# Shaping a minibinder against a bacterial ABM domain-containing protein

The target, a bacterial ABM domain-containing protein: MSAAAADLRVVAVTITHGFHAVMTAQPGRGDELVALLLDAPSLPDEDCLVFLVSRSAGNPDVVSVAEGWSSEQAHAAFFAGDAAQTFVAKLQPLLDGESSYSDAVPVGGKPAFETSGK

The starting minibinder: MRLSARELLELIPDKEELVRAYKEARTVSEAIKSFIKILKKAAQETFGKGVEVELSGSDIMQLSDFLIRLARQ

Computed backbone of the complex, before any changes:
């Protein structure tokens, strides 16, 4: 592969801001929480480059999301918007107790994975 | 200026005004936007009219959780 052709391998998405959420669903409602999160408005957003939904292996009602965004500003602007706030309002009745939210500075790793046509 | 969600909420000791604004809003999105405006105004009143408050996505999510949970009481 020539040096010119290698540019296709190097065209990388730039992820400069991370966000993590850990949420506990109401008892027995983890499936509903996962289903709602997999329909989140973050998924089609061009600035959302990583959106991984995981369940705790030890407690299926504990669900986490790891997000990667092109910038902190894009993430903040998204969550201040109408679509995100409407989604948060749908999410809240499924939750039991306080959630944990945190900002992060991505430092490396595998930054993206393919989705099935979203 | 960067204040945490907790620091912003401490600027408004009377949460009853926040609950009332939530109940008067036509949508949750309007309520959250109004809530954020109230918090930013409180920061400007405390630190000066020229102060601009920056909120991260995490801050906005925490404030939204708080308001929605408070209003469900």
């Amino acid at each position: 592969m020539s040096a010119a052709a290698a540019d296709l391998r190097v065209v990388a998405v730039t992820i400069t801001h991370g966000f993590h959420a850990v949420m506990t669903a109401q008892p027995g409602r983890g499936d509903e929480l996962v289903a709602l999160l997999l329909d989140a408005p973050s998924l089609p957003d061009e600035d959302c480059l990583v959106f991984l939904v995981s369940r705790s292996a030890g407690n299926p009602d504990v669900v986490s999301v790891a997000e990667g965004w092109s910038s902190e500003q894009a993430h903040a602007a998204f969550f201040a918007g109408d679509a995100a706030q409407t989604f948060v309002a749908k999410l809240q009745p499924l939750l039991d107790g306080e959630s944990s939210y945190s900002d992060a500075v991505p430092v490396g790793g595998k930054p993206a994975f393919e989705t099935s046509g979203k | 200026m960067r204040l945490s969600a907790r620091e912003l909420l401490e600027l408004i000791p009377d949460k009853e005004e926040l609950v009332r604004a939530y109940k008067e809003a036509r949508t949750v999105s309007e309520a959250i936007k109004s809530f954020i405006k109230i918090l930013k105004k409180a920061a400007q009143e405390t630190f000066g009219k020229g102060v601009e408050v920056e909120l991260s996505g995490s801050d906005i999510m925490q404030l939204s959780d708080f308001l929605i949970r408070l209003a469900r009481q």

All structures here are modeled, so read every effect on binding as a prediction, not a measurement.

## Helices 3 and 4

Q: What does M61F+I68F do? On binder helix 4, M61 sits against target F79, V88 and Y101, and I68 against target V88, A89 and Q92.

A: Predicted affinity is lower, so the starting design remains the parent sequence, the best so far and the basis for the next mutant. No reliable binding arrangement emerges, perhaps because the two rings are hard to accommodate together.

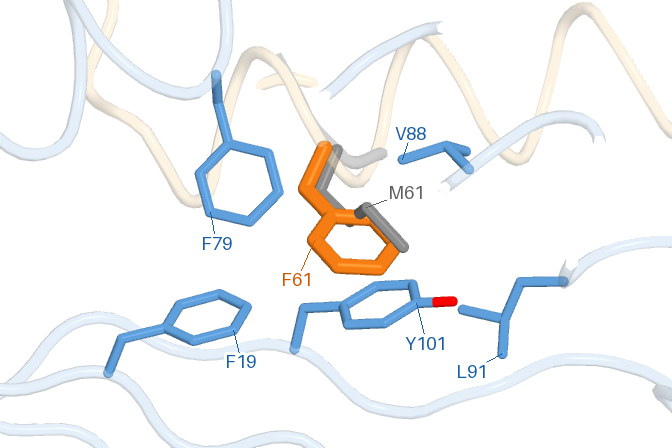
M61F near target F79, V88 and Y101, with the old side chain gray, the new one orange and target residues blue. Only one of the repeated predictions is pictured each time, with dashes for its possible hydrogen bonds; a bond that most other predictions lack is treated as absent in the text.

Q: How about V28P+I32L, on helix 3? Binder V28 touches target A89, and binder I32 touches target Q85.

A: Predicted binding is improved, and this mutant becomes the parent sequence. Both new residues meet target Q85, and L32 also reaches target A80. Their shapes may seat helix 3 more snugly.

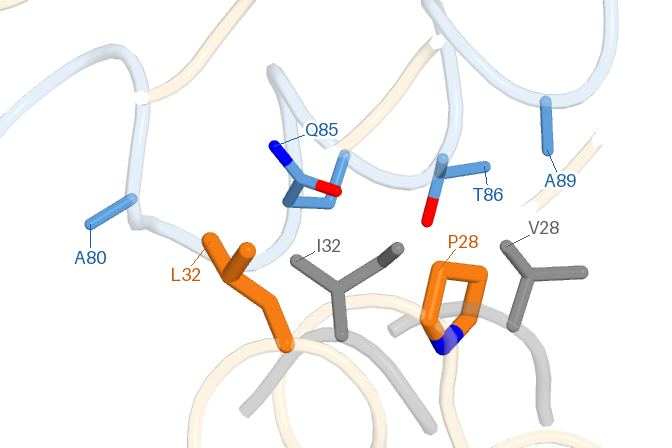
V28P+I32L beside target A80, Q85 and A89.

Q: What comes of M61A+I68Y? Binder M61 now contacts target F19, F79, V88 and Y101, while I68 lies along target V88, A89 and Q92.

A: Predicted binding is essentially unchanged, and the parent sequence stays. Binder A61 keeps the aromatic partners but loses target V88, and Y68 rests on target Q92 and P93. A small nonpolar residue may suffice at 61, or the changes may offset each other.

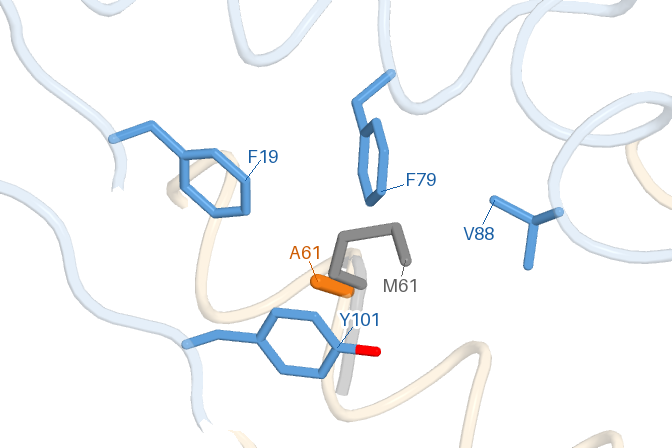
M61A among target F19, F79, V88 and Y101.

Q: And M61Y+S64Y? Binder M61 occupies that aromatic patch, and S64 hydrogen-bonds to target Q85.

A: Predicted affinity is much lower. The binder cannot be placed with confidence, possibly because two bulky tyrosines crowd the helix away from the target.

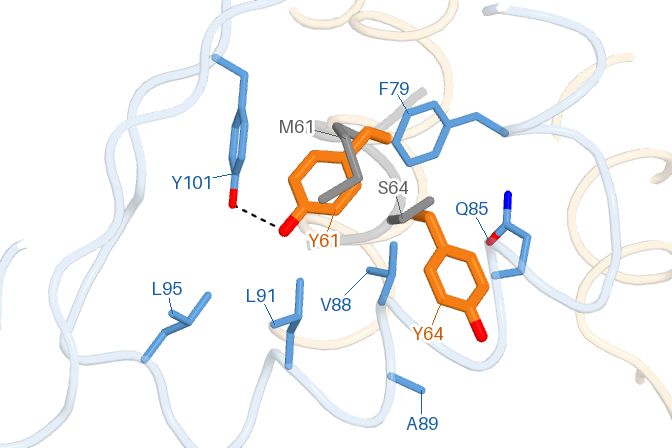
M61Y+S64Y near target F79, Q85, V88 and Y101.

## Helix 4 and the loop before it

Q: What happens with D65E+R69D? Binder D65 hydrogen-bonds to target Q92 and Y101, and R69 to the backbone of target G97.

A: The pair is computed to be unfavorable. Binder E65 bonds to target S99 and Y101, while D69 only grazes target Q92. Losing the bonds to target Q92 and G97 may outweigh the new one.

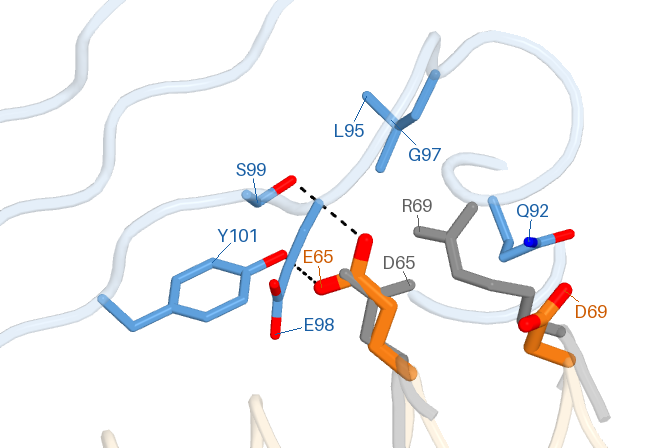
D65E+R69D near target Q92, G97, S99 and Y101.

Q: How does S56Y+I60H fare? Binder loop residue S56 hydrogen-bonds to target D103, and I60 nestles against target A76, F79 and A80.

A: Predicted binding is sharply reduced. Binder Y56 touches target E72 and D103 without the hydrogen bond, and H60 retains only target A80. The more polar histidine probably suits this greasy surface poorly, though the lost bond could matter too.

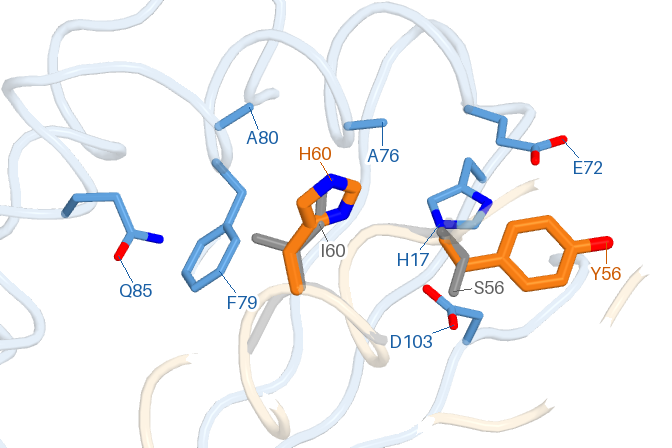
S56Y+I60H with target E72, A76, F79, A80 and D103.

Q: What about D65L+R72V? Binder D65 bonds to target Q92 and Y101, and R72 leans on target P93.

A: These changes are predicted to weaken binding. Binder L65 touches target V88, Q92 and Y101, while V72 makes no lasting contact. Nonpolar packing may be a poor substitute for aspartate's hydrogen bonds.

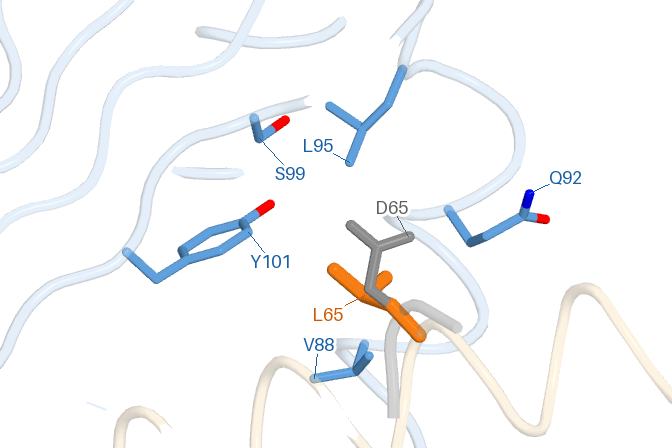
D65L beside target V88, Q92 and Y101.

Q: Where does S64Q+I68F lead? Binder S64 bonds to target Q85, and I68 covers target V88, A89 and Q92.

A: Predicted affinity is lower. Binder Q64 keeps the bond, but F68 shifts to target Q92 and P93, and binder I60 and R72 lose target A80 and P93, respectively. The larger side chains may nudge the helix out of position.

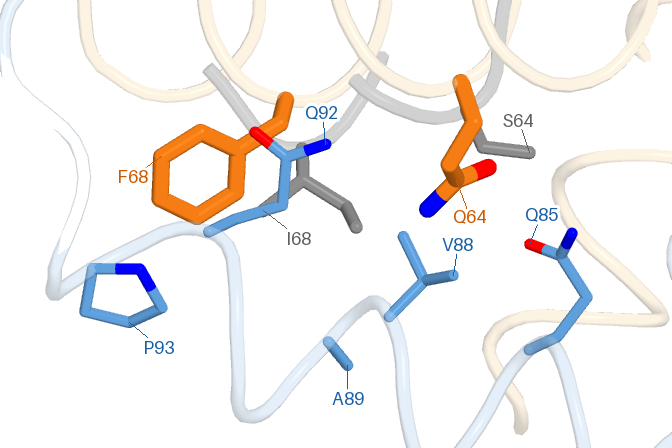
S64Q+I68F along target Q85, V88, Q92 and P93.

Q: What does S58G+S64Q do? Binder S58 touches target F19, Y101 and S102 and hydrogen-bonds to target D103, while S64 bonds to target Q85.

A: This mutant is computed to be unfavorable. Binder G58 retains only a backbone bond to target D103. Q64 still bonds to target Q85, but binder D65 loses its bond to target Y101. Glycine removes packing and may loosen the helix, though S64Q could share the blame.

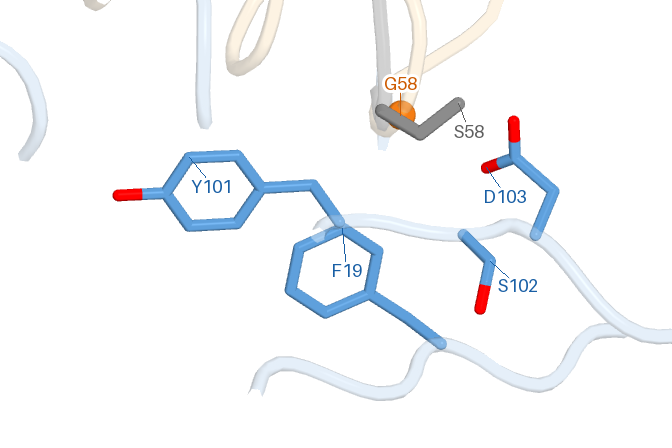
S58G beside target F19, Y101, S102 and D103.

Q: And I60E+D65H? Binder I60 rests on target A76, F79 and A80, and D65 bonds to target Q92 and Y101.

A: The pair is predicted to weaken binding greatly. Binder E60 holds only target F79, while H65 touches target V88, Q92 and Y101 but bonds only to Y101. Placing a charge against a nonpolar surface at 60 is a likely cost.

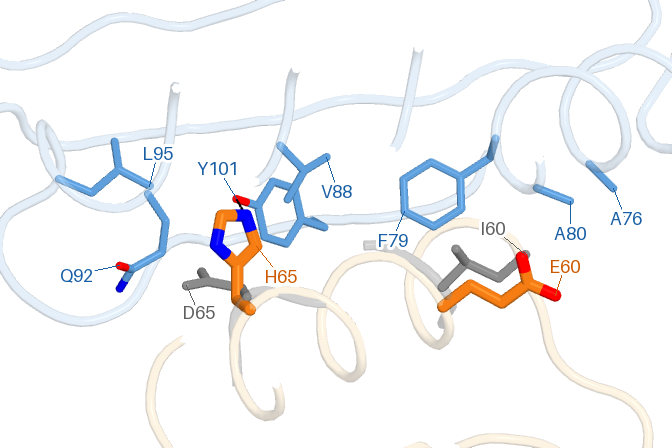
I60E+D65H near target A76, F79, A80, Q92 and Y101.

Q: What follows from M61L+Q62L? Binder M61 contacts target F19, F79, V88 and Y101, and Q62 touches target Y101 and bonds to its backbone.

A: Predicted affinity is about the same, so neither change is kept. Binder L61 holds the aromatic partners, and L62 merely brushes target Y101. Leucine seems a fair stand-in for methionine, and the Q62 bond looks dispensable.

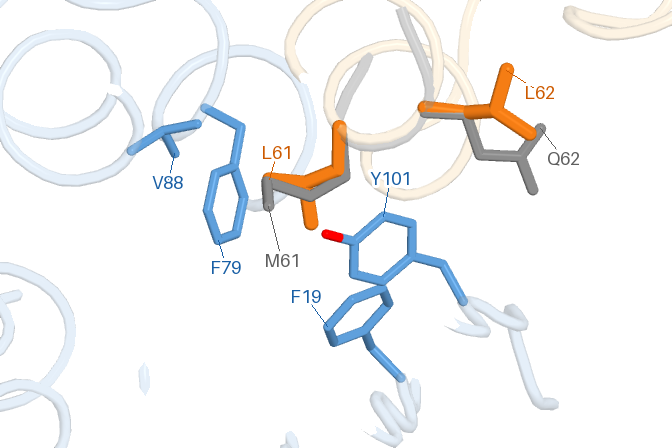
M61L+Q62L among target F19, F79, V88 and Y101.

## The face toward target Q85 and Q92

Q: How does S29A+I68Y fare? Binder S29 touches target D82 and Q85, hydrogen-bonding to D82, and I68 meets target V88, A89 and Q92.

A: Predicted affinity is higher, and both changes join the parent sequence. Binder A29 keeps its neighbors without the bond, and Y68 lies on target Q92. Binder P28 gains target A89, and the backbone of binder S64 bonds to target Q92. The helices may settle better together, but neither change can be credited alone.

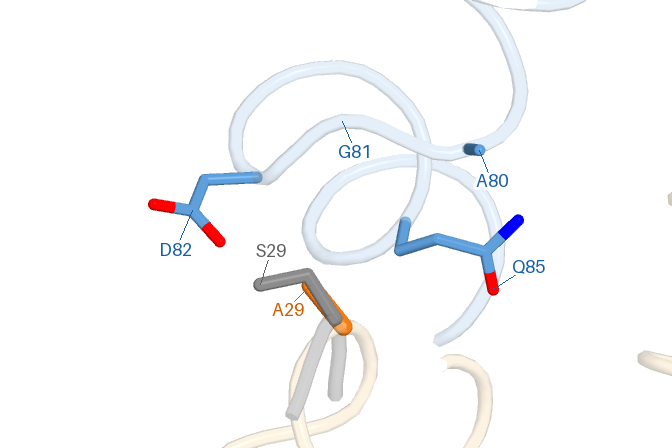
S29A beside target G81, D82 and Q85.

Q: What about S64N+D65Y? Binder S64 bonds to target Q85 and Q92, and D65 to target Q92 and Y101.

A: Predicted binding is reduced. Binder N64 keeps target Q85 and touches V88, while Y65 turns to target E98, which also forms a salt bridge with binder R6. These gains apparently cannot replace the bonds to target Q92 and Y101.

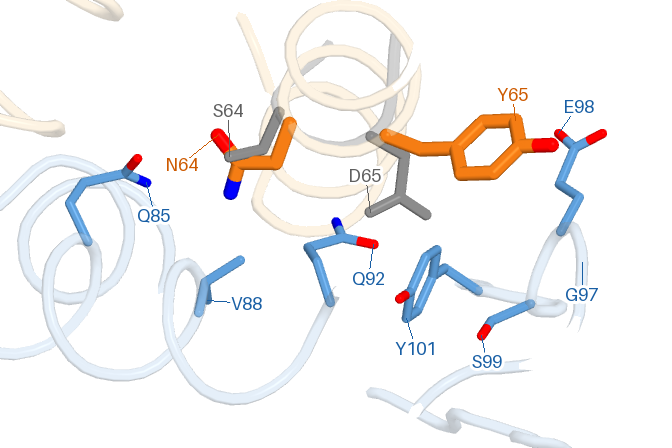
S64N+D65Y near target Q85, Q92, E98 and Y101.

Q: What happens with I60A+S64L? Binder I60 covers target A76, F79 and A80, and S64 links target Q85 and Q92.

A: The mutant is computed to be strongly unfavorable, and its position on the target is uncertain. Alanine offers less nonpolar surface and leucine's side chain cannot hydrogen-bond, so two footholds may go at once.

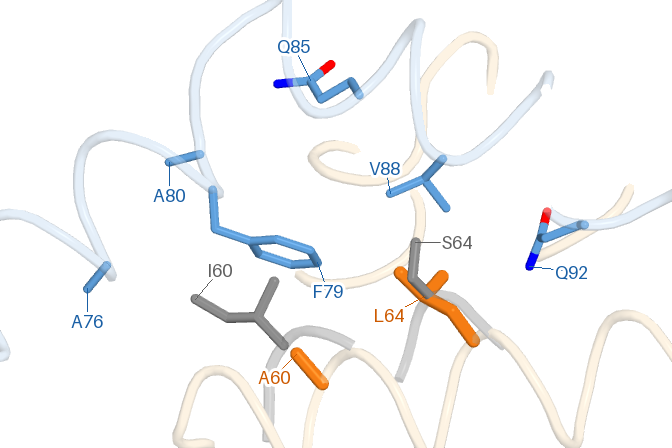
I60A+S64L with target A76, F79, A80, Q85 and Q92.

Q: And P28D+M61T? Binder P28 touches target Q85 and A89, and M61 touches target F79, V88 and Y101.

A: Predicted affinity is far lower. Binder D28 keeps only target A89, and T61 only target Y101. Since alanine is tolerated at 61 in another pairing, threonine's polarity or branching is a likelier problem than its size. The new charge at 28 may also hurt.

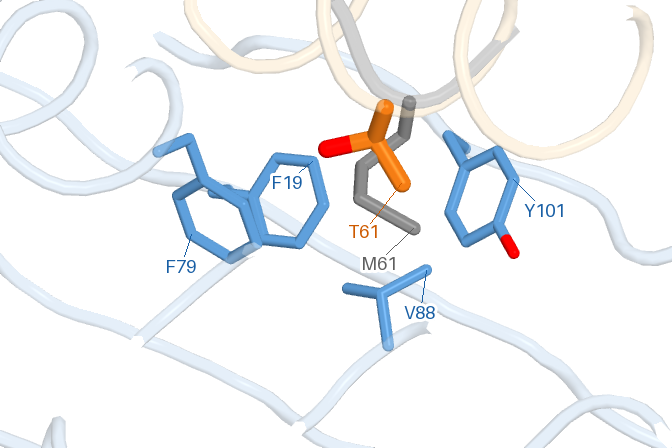
M61T among target F19, F79, V88 and Y101.

Q: What comes of S58A+S64D? Binder S58 lies along target Y101, S102 and D103, bonding to Y101 and D103, while S64 bonds to target Q85 and Q92.

A: Predicted binding is greatly reduced. Binder A58 loses the bond to the backbone of target Y101. D64 keeps its partners, but neighboring D65 loses its bonds to target Q92 and Y101 and sits near the negative target E98. Repulsion between the adjacent aspartates may displace it.

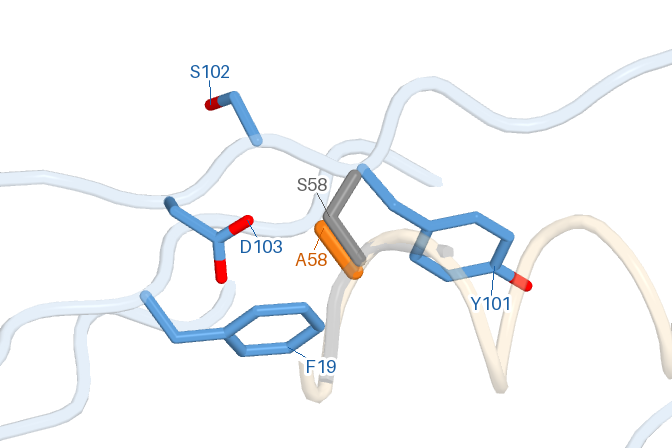
S58A beside target F19, Y101, S102 and D103.

## Helix 2 and the contact helices

Q: What does L18V+E24K do? Both residues sit on binder helix 2, and neither has a persistent contact with the target.

A: The pair is predicted to strengthen binding and is carried into the parent sequence. The new residues make no lasting target contact either, although binder M61 regains target F19. The contacts do not clearly explain the gain.

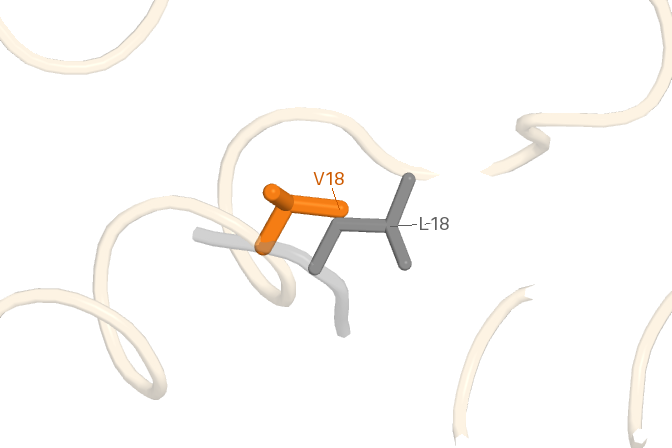
L18V, with no target residue close enough to draw.

Q: How about M61Q+D65N? Binder M61 meets target F19, F79, V88 and Y101, and D65 bonds to target Q92 and Y101.

A: Predicted affinity is much lower. Binder Q61 loses target V88, and N65 loses the bond to target Q92. Burying a polar amide among aromatic rings is probably costly, and a neutral residue at 65 may accept hydrogen bonds less well.

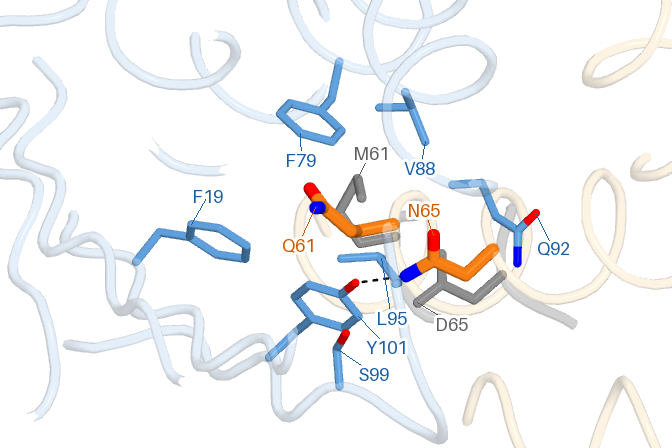
M61Q+D65N near target F19, F79, V88, Q92 and Y101.

Q: Where does A29T+L55M lead? Binder A29 touches target D82 and Q85, and loop residue L55 just skims target A76.

A: The combination is computed to be unfavorable. Binder T29 hydrogen-bonds to target G81 and D82 but leaves Q85, while M55 remains peripheral. The new bonds may not repay the cost of shedding water and losing that packing.

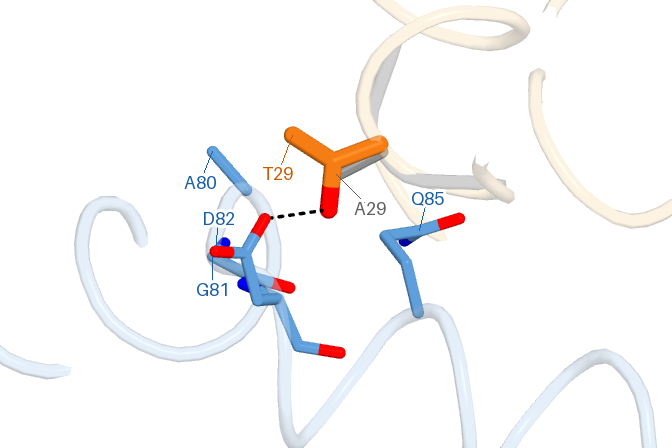
A29T beside target G81, D82 and Q85.

## The whole interface

The best design carries L18V+E24K+V28P+S29A+I32L+I68Y, and its predicted affinity is much higher than the starting design's.

Its sequence: MRLSARELLELIPDKEEVVRAYKKARTPAEALKSFIKILKKAAQETFGKGVEVELSGSDIMQLSDFLYRLARQ

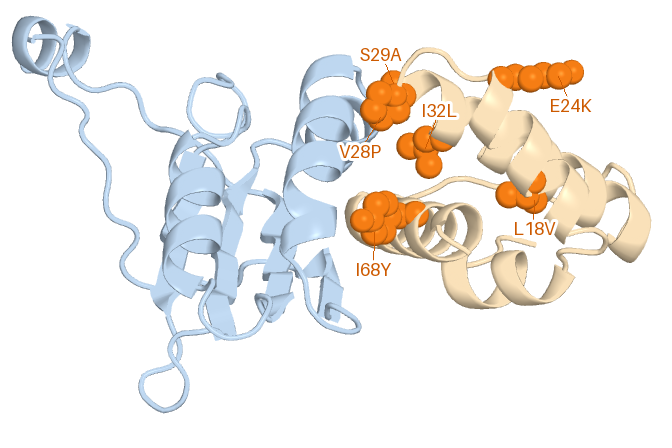
The final complex, with the target pale blue, the binder pale orange and side chains that differ from the start as orange spheres.

The predictions favor a nonpolar center on binder helix 4: isoleucine at 60 against target A76, F79 and A80, and methionine at 61 against target F19, F79, V88 and Y101. Leucine or alanine at 61 appears tolerable.

Around that center, they favor short hydrogen-bonding side chains: binder S56 and S58 along the target strand from Y101 to D103, S64 toward target Q85, and D65 toward target Q92 and Y101. At the edges, binder P28, A29 and L32 supply nonpolar packing around target Q85, and Y68 covers target Q92 and P93. Binder V18 and K24 are favored together despite lying outside the interface.

Because the changes come in pairs, single-position rules are inferences. Still, the predictions argue against polar side chains at binder 60 or 61, shrinking 60, aromatic rings at 61, enlarging or charging 64, and replacing S58 or D65.